# Tuning a nanobody against a bacterial carbonic anhydrase

The target, a bacterial carbonic anhydrase: MEHLIEGYRVYREKRWPELRALHRSLAQRGQAPQTLVIACADSRVDPATIFNADPGELFVVRNVANLAPPFEEAPGFHGVSAAIEFAVTQLQVQTIVVMGHAQCGGVAAALDDHVRDPHSFLDAWIGLLDTAKERVIHLDGDRHSALEYESIRVTLENLATFPFIQKAMRERDLKLVGMHYGVADGSLELLDTETGDFNPVL

The starting nanobody: EVQLVESGGGLVQPGGSLRLSCTASGMIFILSSMGWYRQAPGNQRELAATIYPGGSTKYADSVKGRFTISRDKNTVYLQMNSLKPEDTAVYYCHLKSNILTLGGDEYWGQGTQVTVSS

Predicted structure:
């Protein structure tokens, strides 16, 4: 705990003077991010750091393996789905980014052939990767990497099942983006609609 | 490159029917709208029908009730009934992706001629 408070003191001393005017403006007018980022909770893949973003630029949802479930008509306690709804209907973001990454622990868990526990929250959540796993399990080569990319495609497909996303795509040209971040080398790749593959940005 | 392969055009009598089809290659299909635009000689290209992600549709007023757009995965169909001479045009398959890339998000077919004449 003490090192977190010390980190805050450093932020307050070194960063806050430069950010104060921006934060004052955001407090007065409210936030207006143009981008929702769905990213992994992995400690190595913070969207604000990777995108060099200022406060107010991104609305961010983080979870294990950067997933979104398909739309469910009977809402339960769906933190990811509620955040997506808020971003699309209230904040009216112009873009949804799904950012997967190399060496994802959730992908590794999905490829592990352990007997799933029906009472495990983690096992149930990783089950969202079953469709992606079926698409890649028969491939030769690096199945871990293949599942990293396919999970992004499946998450984009799941987003398209939400009625308010369909409406936003139709009425205001809401765009979706698939991205893959290389933890070891800092690379960033984009999903290409023409090939269905990921291509580097640099 | 996304390729749009069109078929089904031709010559038909007034009151007749034609069915156009268009198949797209290499796409995440549920994240795109597909449709048909038409261009008569000397006119601008205009929307005839579009089907959006999630299945909702839009028609030009001039074809509503006579044309029906439908989609099966990467193939879009335009059923054209009760055809009139004013429906004579080149019909272009159109795809617009909701996936943002460094490249383009809009693609066109080569066009297929529809002629409604006695």
């Amino acid at each position: 705990m003490e090192h977190l408070i010390e980190g805050y003191r450093v932020y307050r001393e070194k960063r806050w003077p430069e950010l104060r005017a921006l934060h004052r403006s955001l407090a007065q007018r409210g936030q207006a991010p143009q981008t929702l980022v769905i990213a992994c909770a992995d400690s190595r893949v913070d969207p604000a750091t990777i995108f060099n973003a200022d406060p107010g630029e991104l609305f961010v949802v983080r979870n294990v393996a950067n997933l979104a479930p398909p739309f469910e008509e009977a809402p339960g306690f769906h933190g990811v789905s509620a955040a997506i709804e808020f971003a699309v209907t209230q904040l009216q973001v112009q873009t949804i980014v799904v950012m997967g990454h190399a060496q994802c622990g959730g992908v590794a868990a999905a490829l592990d052939d352990h007997v799933r526990d029906p009472h495990s929250f983690l096992d149930a959540w990783i089950g969202l990767l079953d469709t992606a796993k079926e698409r890649v399990i028969h491939l030769d080569g690096d199945r871990h990497s293949a599942l990293e990319y396919e999970s992004i495609r499946v998450t984009l497909e799941n987003l398209a099942t939400f009625p308010f996303i369909q409406k936003a795509m139709r009425e205001r040209d809401l765009k979706l983006v698939g991205m893959h971040y290389g933890v070891a080398d800092g690379s960033l790749e984009l999903l290409d609609t023409e090939t269905g593959d990921f291509n580097p940005v640099l | 490159e996304v390729q749009l392969v069109e078929s089904g055009g031709g010559l038909v009598q007034p009151g007749g029917s034609l069915r156009l089809s268009c198949t797209a290659s290499g796409m995440i299909f549920i994240l795109s709208s597909m449709g048909w635009y038409r261009q008569a000689p000397g006119n601008q290209r205009e929307l005839a029908a579009t089907i959006y992600p999630g299945g909702s549709t839009k028609y030009a007023d001039s074809v509503k009730g006579r044309f029906t757009i439908s989609r099966d995965k990467n193939t879009v169909y335009l059923q054209m009934n009760s055809l009139k001479p004013e429906d004579t045009a080149v019909y272009y398959c159109h795809l617009k992706s909701n996936i943002l890339t460094l490249g383009g998000d809009e693609y066109w077919g080569q066009g297929t001629q529809v002629t409604v004449s006695s």

The site spans a helical face (target Leu156 to Arg170), a strand around Leu176, and a turn around Thr193 and Glu194. The nanobody's CDR3 loop pairs with the strand backbone to backbone, CDR2 meets the helical face, and CDR1 reaches both that face and the turn. Numbering is sequential along each chain, so every residue above 118 belongs to the target.

Nothing here is measured in a lab: the structures are predictions, and each effect is judged by how the model scores the interface. Each step alters the best design so far, called the working design.

## Around the binding loops

### Step 1

Problem: Binder Leu31 rests against target Leu156 and Ala160, and Tyr52 against Arg170. What do p.Leu31Phe and p.Tyr52His do together?

Solution: The pair ranks far lower and is dropped. Phe31 adds contacts with Glu157 and Leu176, and His52 still meets Arg170. Extra contact is no guarantee of a better fit, though either substitution could be responsible.

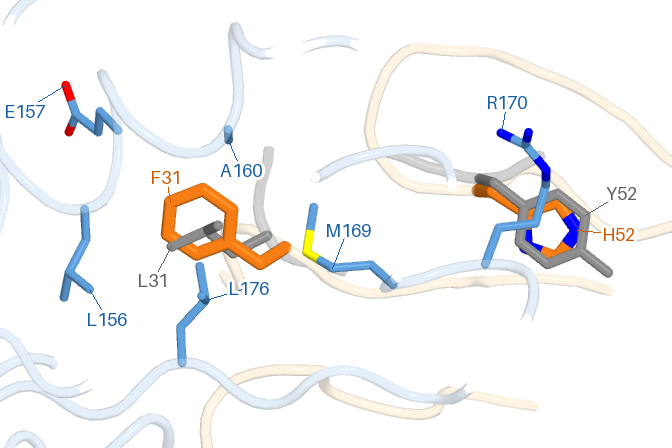
Substitutions p.Leu31Phe and p.Tyr52His near Leu156, Ala160 and Arg170, with old side chains gray, new ones orange and target residues blue. Here and below, any dashes link polar atoms that lie close in one sampled model; the description keeps to bonds found in a majority of the models.

### Step 2

Problem: Binder Leu100 lies against target Lys175 and Val177, its backbone hydrogen-bonded to that of Leu176. How does p.Leu100Glu fare?

Solution: The ranking holds about level, so the working design stays. Glu100 keeps the backbone bond and Lys175 but loses Val177. A favorable charge may offset the lost hydrophobic contact.

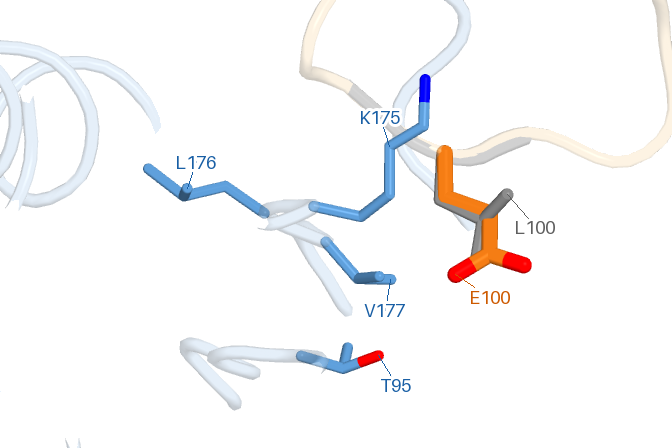
Substitution p.Leu100Glu beside target Lys175, Leu176 and Val177.

### Step 3

Problem: Binder Gly26 only grazes target Thr193 and Glu194. What follows from p.Gly26Arg?

Solution: Predicted affinity is essentially unchanged, and glycine stays. Arg26 lies against Glu194, but opposite charges at a surface often gain little, perhaps because water competes for both.

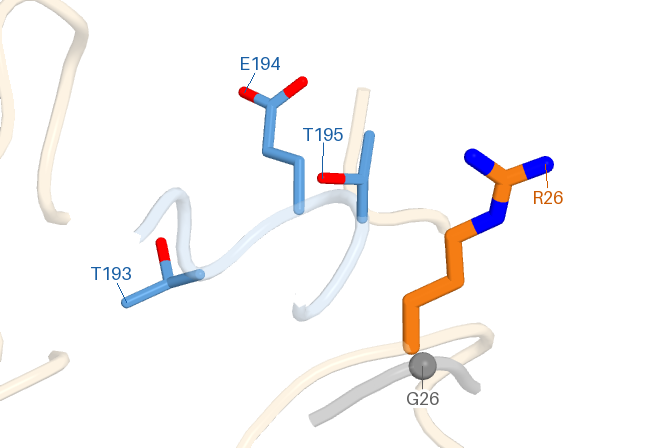
Substitution p.Gly26Arg beside target Thr193, Glu194 and Thr195.

### Step 4

Problem: Binder Pro53 touches target Met169, and Leu100 sits along Lys175 to Val177. What happens when p.Pro53Val joins p.Leu100Glu?

Solution: The pair ranks higher, and both enter the working design. Val53 keeps the Met169 contact, Glu100 behaves as before, and binder Ile28 gains a backbone hydrogen bond with Thr193. Since p.Leu100Glu alone is neutral, valine probably matters, by itself or in combination, perhaps by freeing the loop from proline's constraint.

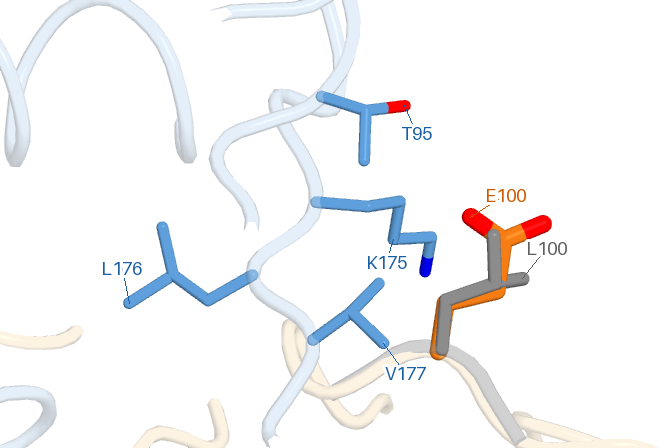
Substitution p.Leu100Glu with target Thr95, Lys175, Leu176 and Val177.

## Between the turn and the helical face

### Step 5

Problem: Binder Thr101 leans on target Thr193. What is the effect of removing a methyl group with p.Thr101Ser?

Solution: The predicted effect is neutral, and threonine stays. Ser101 only brushes Leu190 through Thr193, suggesting that the methyl contributes little.

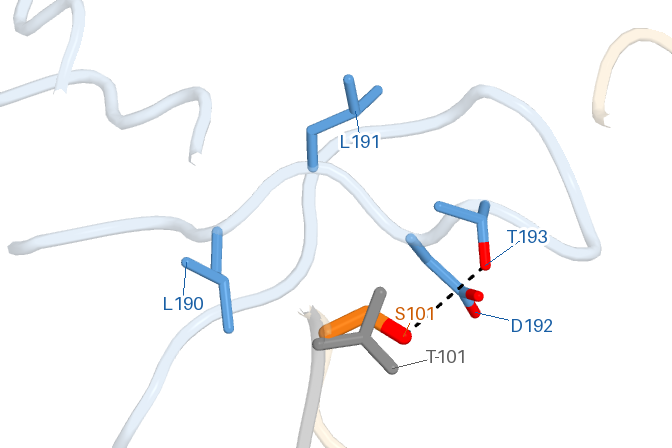
Substitution p.Thr101Ser near target Leu190 through Thr193.

### Step 6

Problem: Binder Ile30 skims target Glu157, while Leu31 covers Leu156 and Ala160. How do p.Ile30Arg and p.Leu31Arg fare?

Solution: Predicted affinity falls sharply, and neither is kept. The model cannot place this variant reliably, so its contacts are unknown. A long, charged side chain may suit the hydrophobic patch under position 31 poorly, but the two effects cannot be separated.

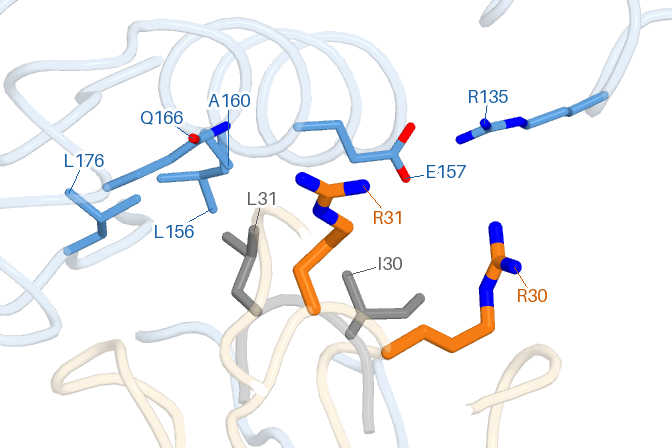
Substitutions p.Ile30Arg and p.Leu31Arg, laid onto the earlier design's pose near target Leu156, Glu157 and Ala160.

### Step 7

Problem: Binder Gly26 now makes only glancing contact with target Glu194. What does p.Gly26Thr do?

Solution: It ranks about the same and is not adopted. Thr26 hydrogen-bonds to the Thr193 backbone while binder Ile28 loses its own bond there, so one may simply replace the other.

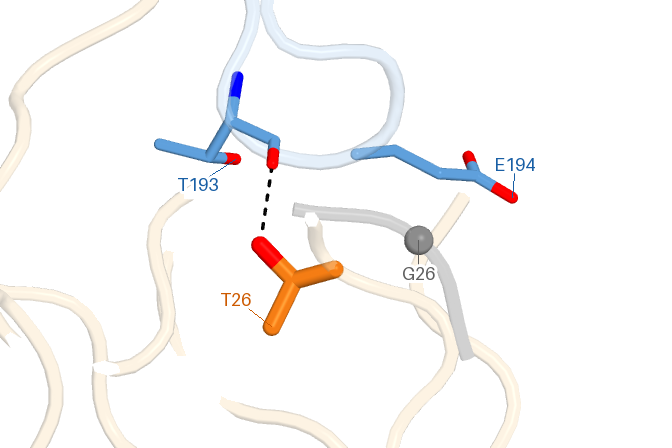
Substitution p.Gly26Thr beside target Thr193 and Glu194.

### Step 8

Problem: Binder Tyr52 lies against target Arg170. What happens with an acid there, p.Tyr52Glu?

Solution: The predicted effect is strongly negative, so tyrosine stays. Glu52 touches Arg170 without forming a salt bridge, and binder Ile99 loses contact with Leu176. Tyrosine's broad ring probably supports arginine's flat end better than a nearby negative charge does.

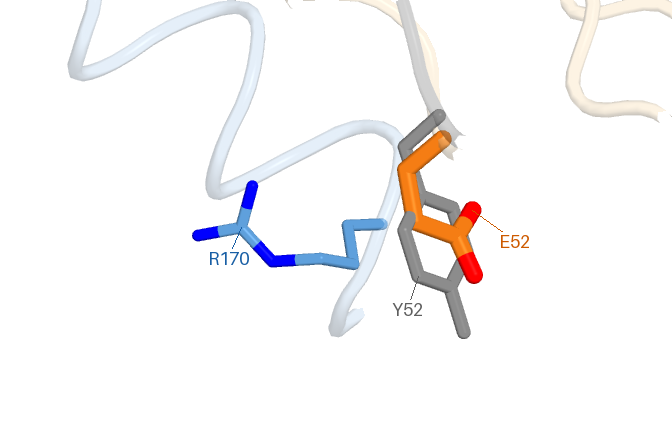
Substitution p.Tyr52Glu beside target Arg170.

### Step 9

Problem: Binder Ile30 hardly reaches target Glu157. How does p.Ile30Ser compare?

Solution: It is superior by the score and joins the working design. Ser30 has no consistent target contact, so contacts do not explain the gain. A small polar residue may suit a position where a hydrophobic one has little to cover.

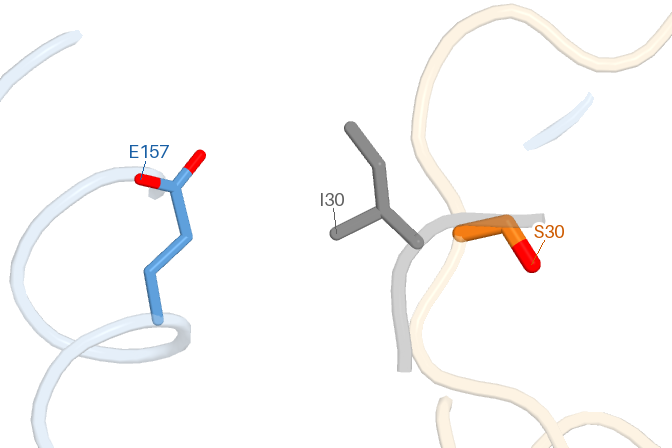
Substitution p.Ile30Ser near target Glu157.

### Step 10

Problem: Binder Leu31 contacts target Leu156 and Ala160, and Val53 contacts Met169. What comes of p.Leu31Gln with p.Val53Ile?

Solution: This variant ranks far lower and is discarded. Gln31 trades leucine's packing for a hydrogen bond to the Leu156 backbone, while Ile53 spreads over Ala160, Gln166 and Met169. Lost hydrophobic contact and added bulk are both plausible causes.

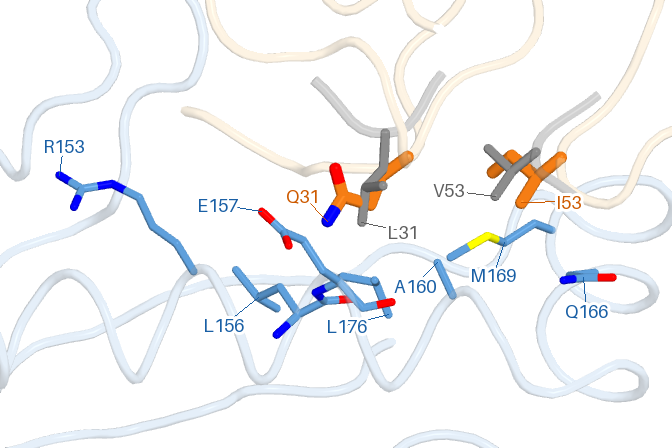
Substitutions p.Leu31Gln and p.Val53Ile among target Leu156, Ala160, Gln166 and Met169.

## CDR1 and its neighboring loops

### Step 11

Problem: Binder Ile28 makes backbone hydrogen bonds with target Thr193 and Glu194 and nestles against Thr195 and Gly196. What does p.Ile28Phe change?

Solution: Predicted affinity falls, and isoleucine stays. Phe28 contacts Arg153 and Leu191 instead, keeping the Thr193 bond but losing the one to Glu194. The ring seems to fit the turn less well.

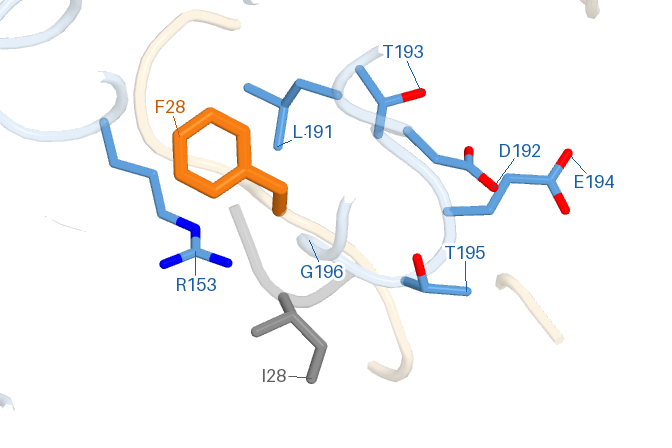
Substitution p.Ile28Phe with target Arg153 and Leu191 through Gly196.

### Step 12

Problem: Binder Phe29 now sits among target Arg153, Leu156, Glu157 and Leu191, with a backbone bond to Thr193, while Gly54 grazes Gln166. What do p.Phe29Asn and p.Gly54Met do?

Solution: The pair is far inferior by the score and is dropped. No dependable binding arrangement emerges. Removing a well-surrounded ring could explain this, as could replacing a flexible glycine.

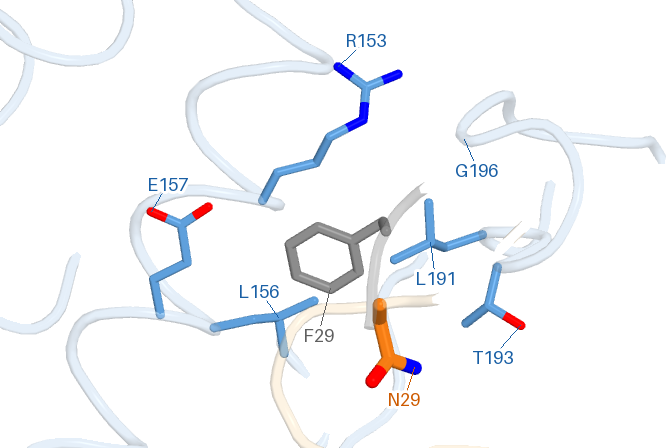
Substitution p.Phe29Asn, laid onto the earlier design's pose near target Arg153, Leu156, Glu157 and Leu191.

### Step 13

Problem: Binder Gly104, in CDR3, has no lasting contact with the target. What is the effect of p.Gly104Pro?

Solution: Predicted affinity rises, and the working design takes the proline. Pro104 also stays clear of the target, so the cause is probably indirect. Proline restricts the backbone and may steady the loop's shape.

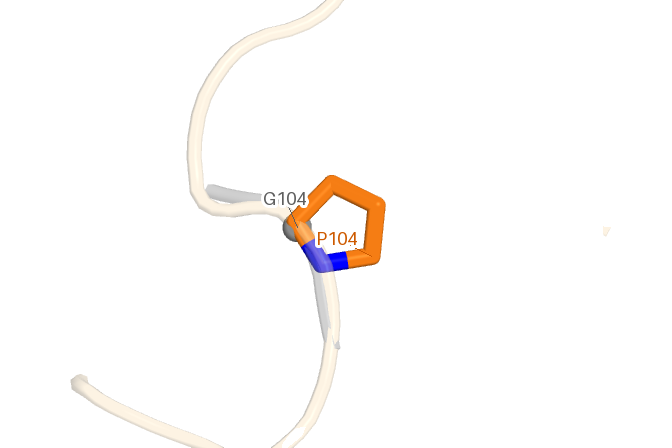
Substitution p.Gly104Pro, with no target residue close enough to draw.

### Step 14

Problem: Binder Leu31 still rests on target Leu156 and Ala160. How does p.Leu31Trp fare alone?

Solution: It ranks lower, so leucine stays. Trp31 touches Leu156 and Glu157 and hydrogen-bonds to the Leu156 backbone, but loses Ala160. Binder Ile28 also loses its packing on the turn, suggesting that the large ring shifts CDR1.

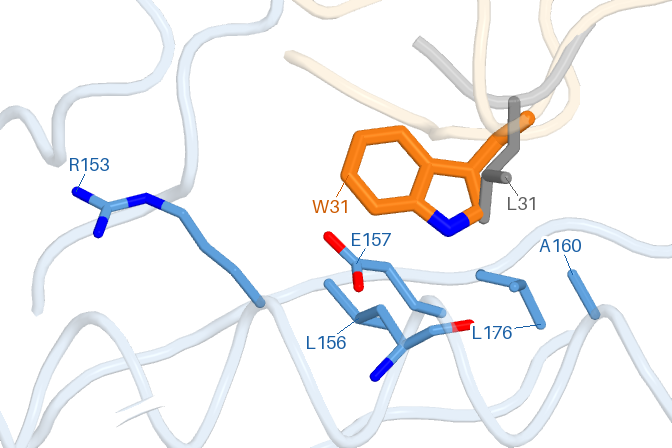
Substitution p.Leu31Trp near target Leu156, Glu157 and Ala160.

### Step 15

Problem: Binder Phe29 contacts target Arg153, Leu156, Glu157 and Leu191, and Val53 meets Met169. What follows from p.Phe29Tyr with p.Val53Tyr?

Solution: The predicted effect is negative, and neither is kept. Tyr29 gains a hydrogen bond to the Arg153 backbone but loses Leu156 and Glu157, while Tyr53 adds Ala160. The hydroxyl may displace the ring at 29, or tyrosine may be too bulky at 53.

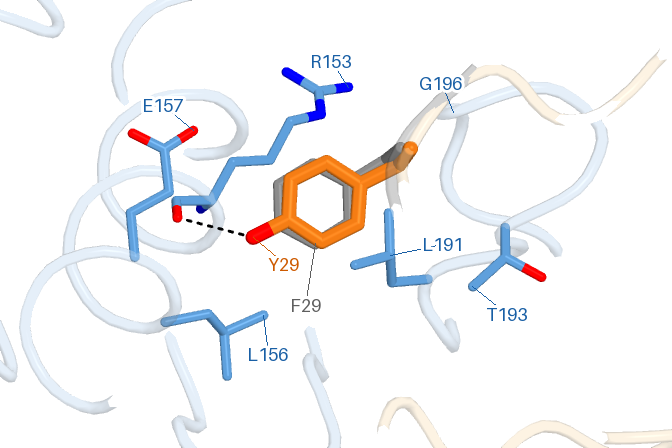
Substitution p.Phe29Tyr among target Arg153, Leu156, Glu157 and Leu191.

## The whole interface

The best design carries p.Ile30Ser, p.Pro53Val, p.Leu100Glu and p.Gly104Pro. It ranks far higher than the start, and its interface is predicted with confidence.

Its sequence: EVQLVESGGGLVQPGGSLRLSCTASGMIFSLSSMGWYRQAPGNQRELAATIYVGGSTKYADSVKGRFTISRDKNTVYLQMNSLKPEDTAVYYCHLKSNIETLGPDEYWGQGTQVTVSS

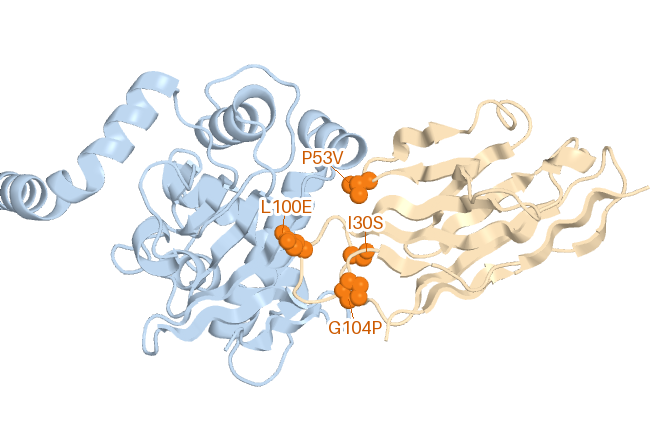
The final complex, with the target pale blue, the binder pale orange and side chains that differ from the start as orange spheres.

The predictions favor hydrophobic side chains of matched size in CDR1: Ile28 on the target's turn, Phe29 between Arg153, Leu156 and Leu191, and Leu31 over Leu156 and Ala160. Position 30 does better with a small, polar serine. In CDR2, they favor tyrosine at 52 against target Arg170 and a compact valine at 53 against Met169.

In the modelled CDR3, binder Asn98 and Glu100 pair with the backbone of target Leu176, while Lys96 and Asp105 form salt bridges with Asp173 and Lys175. Of these binder positions only 100 is varied, and it accepts leucine or glutamate. Proline is favored at 104.

The predictions argue against aromatic bulk at 28 or 31 and glutamate at 52. With less certainty, because the evidence comes from paired substitutions, they also discourage polar or charged replacements at 29 and 31 and larger residues at 53.